Researcher: The target is a Trm112 family protein from Gammaproteobacteria: MDRKLLEILRCPITKQPLKLLDSTHLETLNRLISEGEMCWADGTAVTEPITEALVTDNQTTIYEVEDGIPVMLEDRSLAADLIFSQ

The starting nanobody, numbered sequentially along its chain, is: QVQLQESGGGLVQAGGSLRLSCAASGRTFSLYIIGWFRQAPGKEREFVTAISRIGTNTNYADSVKGRFTISRDNAKNTAYLQMNSLKPEDTAVYYCAGGHSPLYTDDNKYHYWGQGTQVTVSS

A model of the two together, with the target as the first chain:
């Protein structure tokens, strides 16, 4: 993903800035996906591993990056709550 | 933490209708799948219905299909359960539950629970 583009991207819902999801949290996300514990915003299961993702600065919402292109759609968002423990 | 509180329970005649509300406080309501479960005295808690975070997808137990409708209003941090054509076997404590998983029917997949509201359907 182009890092200059990342500096100007904003969450379409909350207008929060975005950053790359780091490799440790991406590994946690993919473990939860493999366990059937992650869903898209429409409630359908995420069934494929995610290789690149963005997270809002407030750590609430994750968006997938497909082939370097961020998928910035509410219905393609993931809730970050299980990824970031309190 | 999200906190959930049910309301709208009561006593109703068979064939009647009732609408339950599930109000959320704390974390953003739209981050959660919302489910409704119920438990009659001496019985295991059972799945009633669930709705996706954005309200576009639902799952209903066979026993309530066509009679119950789940909905949500994320701007008001509230989910609703419209119960029509009520039967005495619908008598139970109804629980609102929140989670992050797909629309599962297993109550152990839901992480946040309200305290419940009593629904009693008389014959």
């Amino acid at each position: 993903m182009d890092r200059k583009l990342l500096e100007i991207l904003r969450c379409p819902i909350t207008k929060q800035p975005l950053k790359l999801l780091d490799s440790t949290h991406l590994e946690t996300l993919n473990r939860l996906i493999s366990e059937g514990e992650m869903c898209w915003a429409d409630g359908t299961a995420v069934t494929e591993p995610i290789t690149e993702a963005l997270v809002t600065d407030n750590q609430t919402t994750i968006y997938e990056v497909e082939d370097g292109i961020p998928v910035m759609l509410e219905d393609r968002s993931l809730a970050a709550d299980l990824i970031f423990s309190q | 933490q999200v906190q959930l509180q049910e309301s709208g329970g009561g006593l109703v005649q068979a064939g009647g209708s009732l609408r339950l509300s599930c109000a959320a406080s704390g974390r953003t309501f739209s981050l959660y799948i919302i489910g409704w479960f119920r438990q009659a005295p001496g019985k295991e808690r059972e799945f009633v219905t669930a709705i996706s975070r954005i309200g576009t997808n639902t799952n209903y137990a066979d026993s309530v299909k066509g009679r119950f409708t789940i909905s949500r209003d994320n701007a008001k941090n509230t989910a609703y359960l419209q119960m029509n054509s009520l039967k005495p076997e619908d008598t139970a404590v109804y629980y609102c539950a929140g989670g992050h998983s797909p629309l599962y029917t297993d109550d152990n997949k839901y992480h946040y629970w309200g305290q419940g509201t009593q629904v009693t359907v008389s014959s």

Modeller: All structures and binding effects here are computed, not measured.

Researcher: Does Y32->Q + I54->T weaken the nanobody's interaction with the target?

Modeller: Yes, the predicted interaction weakens. In CDR1, Q32 hydrogen-bonds to the target's D81, which tyrosine only grazed. In CDR2, T54 adds hydrogen bonds to the target's A41 and D75 but gives up isoleucine's packing against D42 and D75. The new bonds may not repay the cost of stripping water from polar groups.

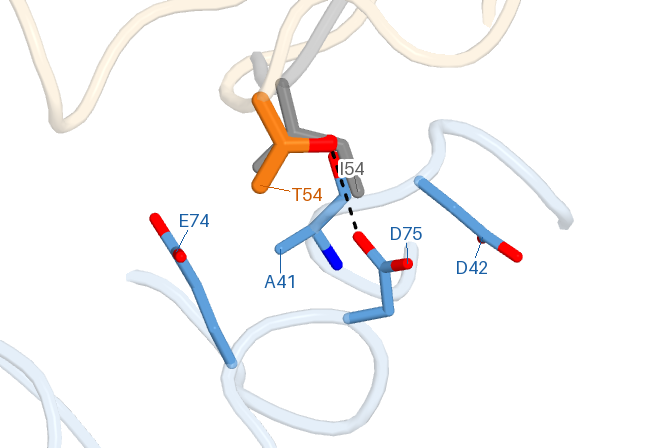
I54->T beside target A41, D42, E74 and D75, with the old side chain gray, the new one orange and target residues blue. Dashes in these pictures mark polar contacts in a single prediction; the text goes by what most predictions agree on, which may be fewer bonds.

Researcher: Determine whether binding rises after L31->F + Y32->G + I54->F.

Modeller: No, predicted binding falls. Neither F31 nor G32 keeps steady contact, so leucine's packing on the target's T60 is gone. F54 reaches the target's I13 but loses the backbone hydrogen bond to A41, and the binder's R53 loses its bond to the target's S77 backbone. Any of the three edits could be responsible.

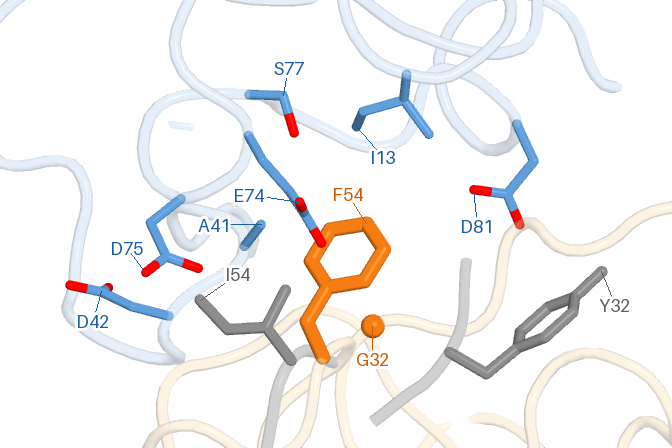
I54->F and Y32->G with target I13, A41, D42, E74, D75, S77 and D81.

Researcher: Is S52->T likely to be harmful to binding?

Modeller: Yes, likely harmful. In CDR2, threonine keeps serine's contact with the target's D42 and adds G43, but the binder's R53 and I54 both lose their backbone hydrogen bonds to the target's A41. Branching so close to the main chain may push the loop out of position.

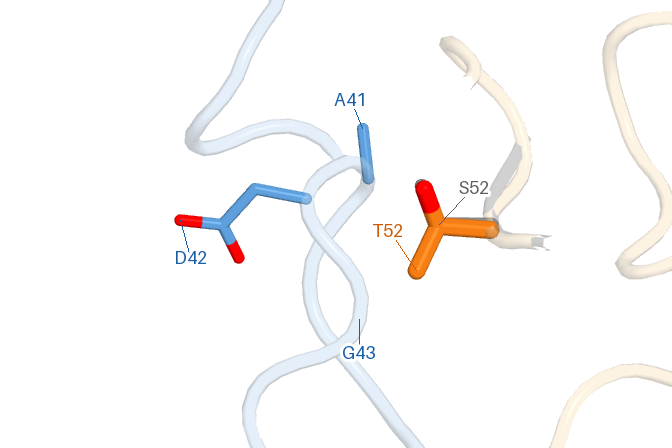
S52->T beside target A41, D42 and G43.

Researcher: Say whether L31->I + S101->R raises binding.

Modeller: It doesn't; it lowers predicted binding. I31 rests against the target's T60 as leucine did. In CDR3, R101 replaces serine's hydrogen bond to the target's E37 with a salt bridge. That looks attractive, so the contacts leave the loss unexplained.

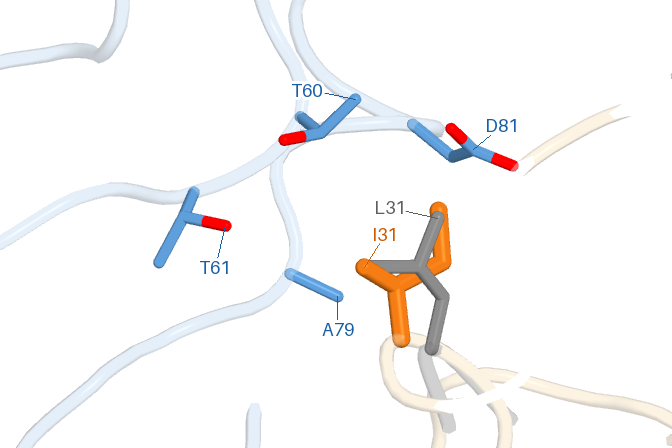
L31->I with target T60, T61, A79 and D81.

Researcher: Is S101->D tolerated without loss of affinity?

Modeller: No, predicted affinity drops sharply, and no reliable binding pose emerges. Serine hydrogen-bonds to the target's E37. Aspartate would set one negative charge beside another, so repulsion is a plausible cause.

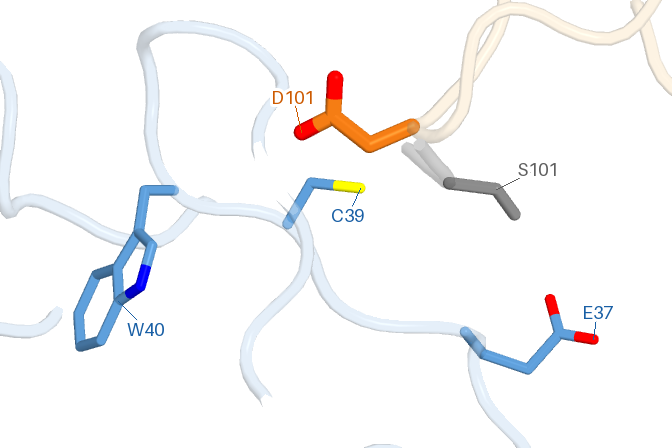
S101->D with target E37, C39 and W40.

Researcher: What's the likely effect of R53->L + K109->R?

Modeller: Likely a large loss in binding, with the nanobody's placement uncertain. In the baseline, R53 in CDR2 packs against the target's A41 and A79 and hydrogen-bonds to A41 and S77, while K109 in CDR3 forms a salt bridge with the target's E37. Arginine preserves lysine's charge, but leucine has no side-chain hydrogen-bond donors, making R53->L the likelier, though unproven, cause.

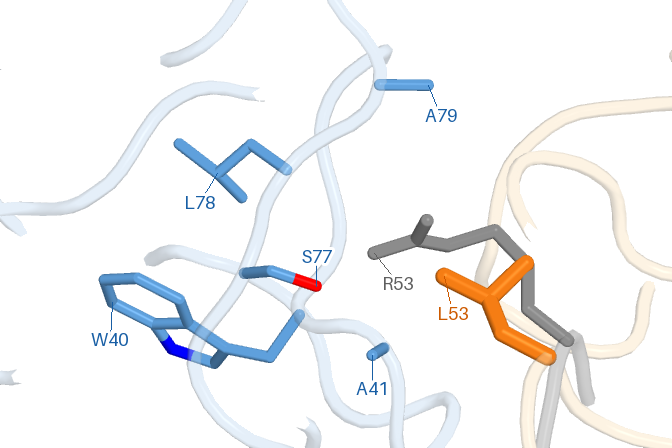
R53->L with target W40, A41, S77, L78 and A79.

Researcher: Does H100->V + Y112->H weaken the interaction?

Modeller: No, the modelled interaction tightens, and this candidate becomes the baseline. Both edits lie in CDR3. V100 gives up histidine's hydrogen bond to the target's D81 but packs against A79 as well as D81 and L82. H112 keeps tyrosine's bond to D81, and the binder's S101 gains one to the target's E37 backbone. Compact, nonpolar valine may suit the alanine and leucine it faces, though the edits share the credit.

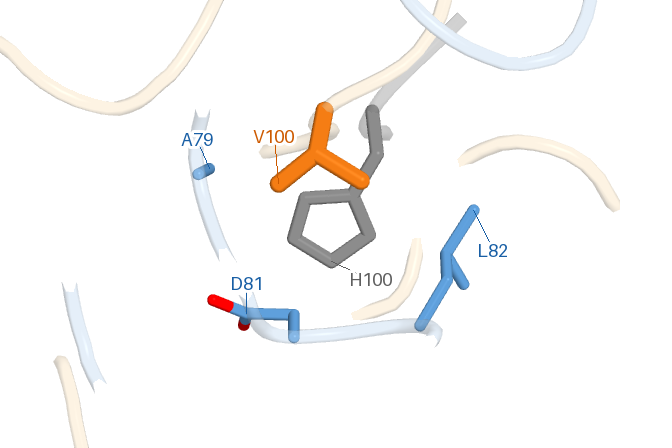
H100->V against target A79, D81 and L82.

Researcher: Determine whether binding rises after S101->R + P102->V.

Modeller: No, predicted binding falls steeply, with no dependable pose. In the baseline, S101 hydrogen-bonds to both the side chain and backbone of the target's E37, while P102 lies against the target's E37, M38, C39 and A45. Lengthening the first and removing the second's rigid ring could disturb this part of CDR3.

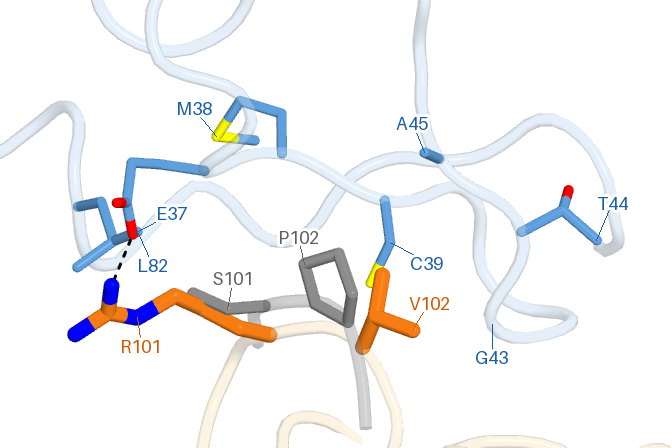
P102->V and S101->R with target E37, M38, C39, G43, T44, A45 and L82.

Researcher: Is T56->R + N57->H + Y104->W likely to be harmful?

Modeller: Yes, likely harmful to binding. Two CDR2 positions that hardly met the target now engage it: R56 forms a salt bridge with D75, and H57 bonds to the D42 backbone. In CDR3, however, W104 swaps tyrosine's hydrogen bond to the target's G36 for packing on G43, and S101 loses both bonds to the target's E37. Those losses may outweigh the gains.

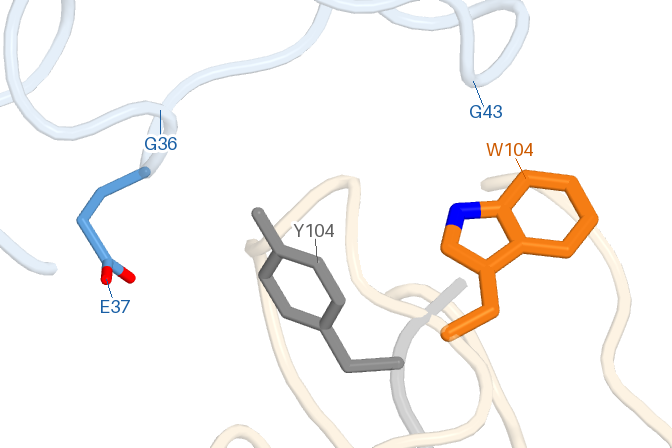
Y104->W with target G36, E37 and G43.

Researcher: Say whether P102->F raises binding.

Modeller: It doesn't; predicted binding is lower. Phenylalanine keeps proline's partners and adds the target's G36. Elsewhere, Y32 and V100 lose packing on the target's D81 and A79 respectively, and I54 loses its backbone bond to the target's A41. The larger ring may shift how the whole nanobody sits.

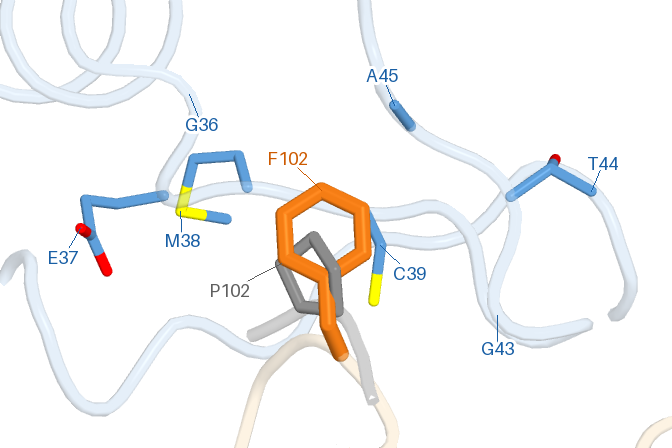
P102->F with target G36, E37, M38, C39, G43, T44 and A45.

Researcher: Is I54->H + N57->S + Y104->K tolerated without loss of affinity?

Modeller: Yes, predicted affinity is about unchanged, so the baseline stays. H54 keeps the backbone bond to the target's A41 and trades packing on D42 for a hydrogen bond to D75. S57 bonds to the target's D42 backbone, while K104 only brushes the target's G36, where tyrosine made a hydrogen bond. Gains and losses may cancel.

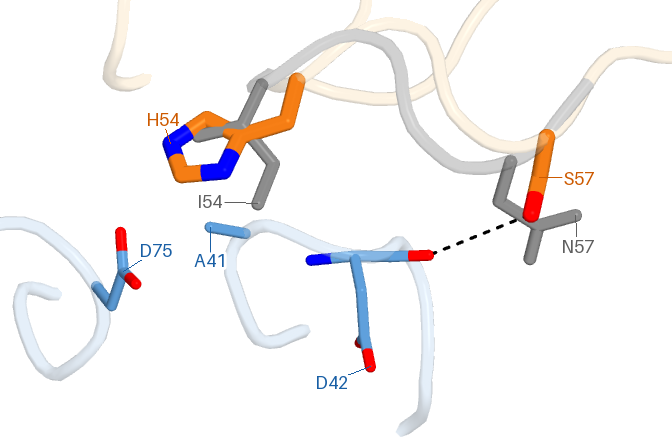
I54->H and N57->S with target A41, D42 and D75.

Researcher: What's the likely effect of T28->K + R53->K + H112->R?

Modeller: Likely a large loss in binding, and the pose is unresolved. In the baseline, T28 in CDR1 scarcely meets the target, H112 bonds to the target's D81, and R53 bonds to its A41 and S77. Lysine keeps arginine's charge but lacks its broad array of hydrogen-bond donors. That might matter at S77, although the other edits cloud the answer.

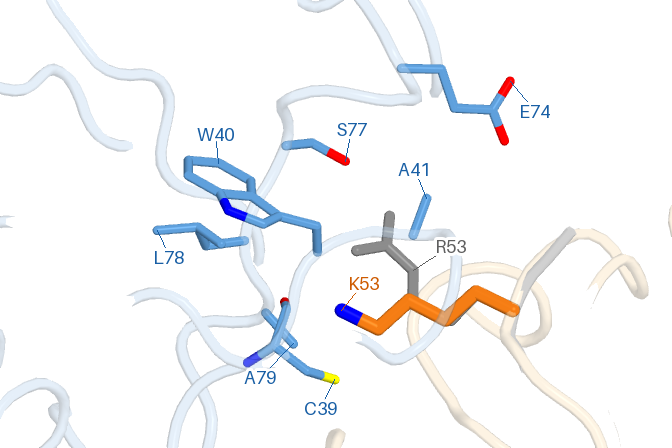
R53->K overlaid on the baseline pose, with target C39, W40, A41, E74, S77, L78 and A79.

Researcher: Does S52->N weaken the interaction?

Modeller: No, it is predicted to tighten, making this the new baseline. Serine merely rested against the target's D42, whereas asparagine hydrogen-bonds to its backbone. The binder's L31 also moves from the target's T60 onto I13, T61 and A79. The gain comes despite I54 losing its bond to the target's A41 and S101 losing one to E37. Asparagine's amide probably offers reach that serine and threonine lack.

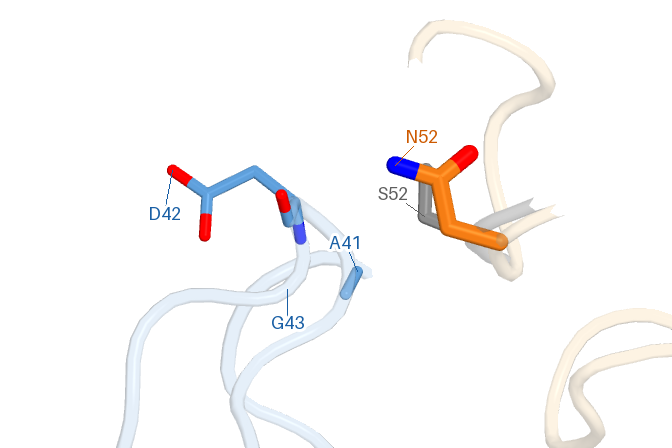
S52->N beside target A41, D42 and G43.

Researcher: Determine whether binding rises after F29->L + S101->N.

Modeller: No, predicted binding falls a long way. N101 only skims the target's E37, losing serine's bond to its backbone. Position 29 has no steady contact either way, yet its CDR1 neighbours T28, S30 and L31 lose contacts with the target's T60, E74 and A79 respectively. Phenylalanine may support that loop from within.

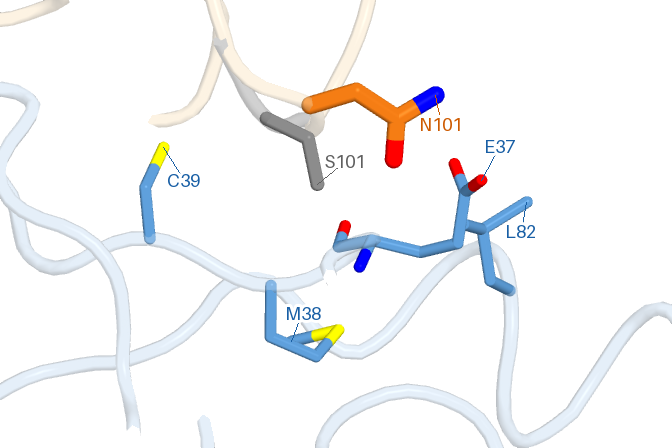
S101->N with target E37, M38, C39 and L82.

Researcher: Is I33->V + S101->N likely to be harmful?

Modeller: Yes, likely very harmful to binding, with no trustworthy pose. In the baseline, I33 in CDR1 has no steady target contact, and S101 bonds to the target's E37 backbone. Valine might leave a small packing gap, but the two edits cannot be separated.

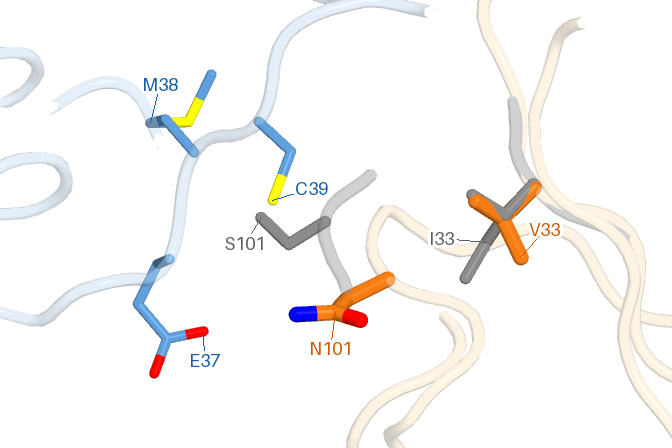
S101->N and I33->V overlaid on the baseline pose, with target E37, M38 and C39.

Researcher: Say whether I54->Y raises binding.

Modeller: It doesn't; it greatly lowers predicted binding and leaves the pose in doubt. Isoleucine packs against the target's A41 and D42, where tyrosine may be too long to fit. The smaller histidine ring was tolerated, though with other edits and an earlier baseline.

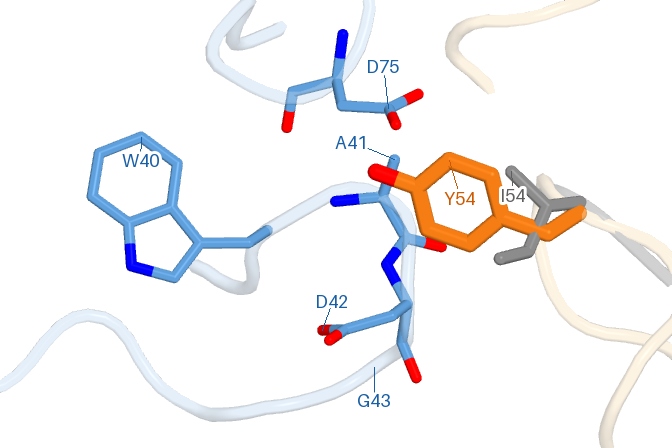
I54->Y overlaid on the baseline pose, with target W40, A41, D42, G43 and D75.

Researcher: Is S101->N + Y104->M + H112->I tolerated without loss of affinity?

Modeller: Yes, predicted affinity even improves, and all three edits enter the baseline. N101 packs against the target's E37 and hydrogen-bonds to it, while M104 gives up the bond tyrosine now makes to that glutamate. I112 loses histidine's bond to the target's D81, but the binder's H111 takes it over. Asparagine at 101 featured in two large losses, so its value seems to depend on the accompanying edits. Removing tyrosine may free E37 for it.

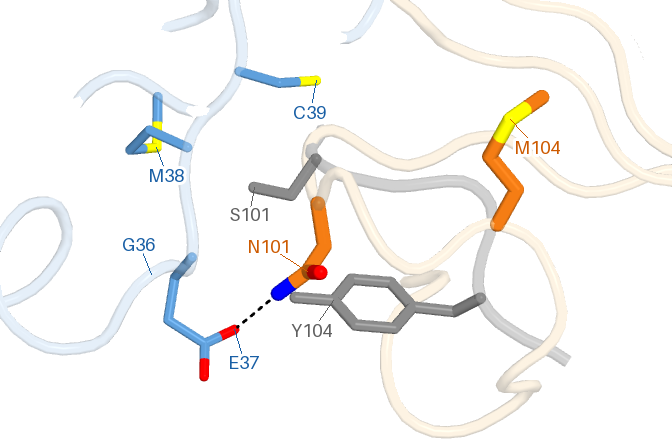
S101->N and Y104->M with target G36, E37, M38 and C39.

Researcher: What's the likely effect of T28->S + I33->V?

Modeller: Likely a large loss in binding. Each edit removes a methyl group. In this baseline, T28 packs against the target's T60 and I33 against its C39; serine hardly reaches, and valine has no steady contact. R53 also loses its backbone bond to the target's A41. These small contacts may help seat the loops.

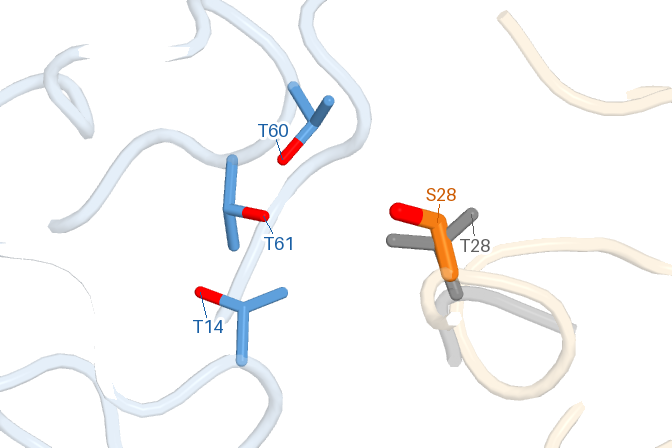
T28->S with target T14, T60 and T61.

Researcher: Does T28->S + T105->S + N108->S weaken the interaction?

Modeller: Yes, the predicted interaction weakens greatly. S28 again loses the packing on the target's T60. Positions 105 and 108 in CDR3 make no steady contact before or after. This adds to the suspicion about T28->S, though the other edits could alter loop shape.

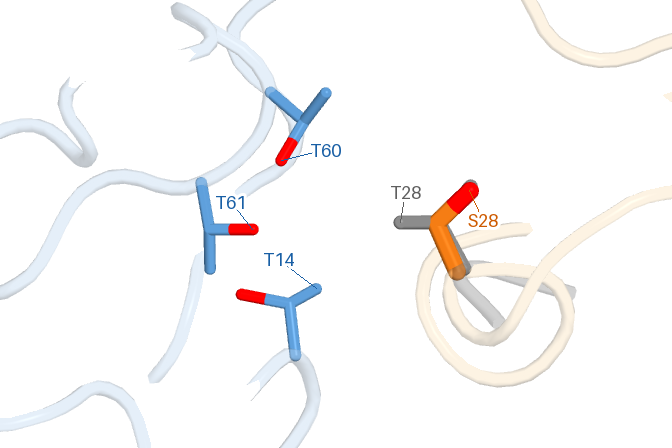
T28->S near target T14, T60 and T61.

Researcher: Which design comes out best?

Modeller: The one carrying S52->N + H100->V + S101->N + Y104->M + Y112->I. It is predicted to bind far better than the start, with a confidently modelled interface: QVQLQESGGGLVQAGGSLRLSCAASGRTFSLYIIGWFRQAPGKEREFVTAINRIGTNTNYADSVKGRFTISRDNAKNTAYLQMNSLKPEDTAVYYCAGGVNPLMTDDNKYHIWGQGTQVTVSS

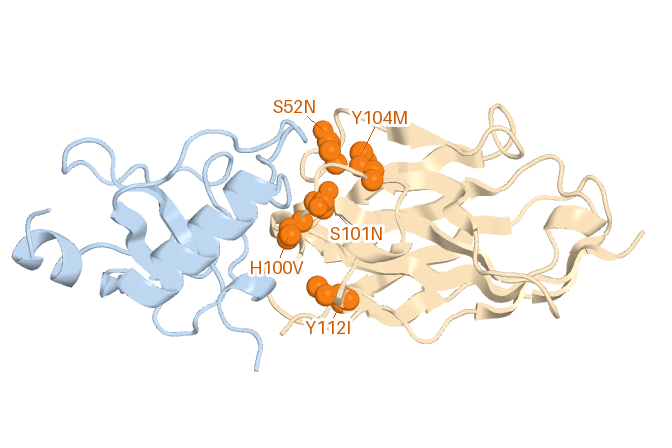
The final complex, with the target pale blue, the binder pale orange and side chains that differ from the start as orange spheres.

Researcher: What does this target want from a binder?

Modeller: The predictions favor close fit and well-placed hydrogen bonds along the target's loop from E37 to A45. In CDR2, that means an amide at 52 for the target's D42 backbone, arginine at 53 for its A41, E74 and S77, and a medium-sized side chain such as isoleucine at 54.

In CDR3, they favor compact, nonpolar valine at 100 against the target's L82, and proline at 102 against its M38, C39 and A45. The target's E37 takes a neutral hydrogen-bond donor at 101, with asparagine favored only alongside M104 and I112, plus a salt bridge from the binder's K109. The target's D81 takes hydrogen bonds from the binder's Y32 and H111.

In CDR1, they favor keeping T28 against the target's T60, L31 against its I13, T61 and A79, and I33 against its C39.

They disfavor threonine at 52, tyrosine at 54, aspartate at 101 and phenylalanine at 102, each harmful to predicted binding alone. With less certainty, they also advise against replacing R53, trimming T28, F29 or I33, and adding arginine simply because a target carboxylate lies nearby.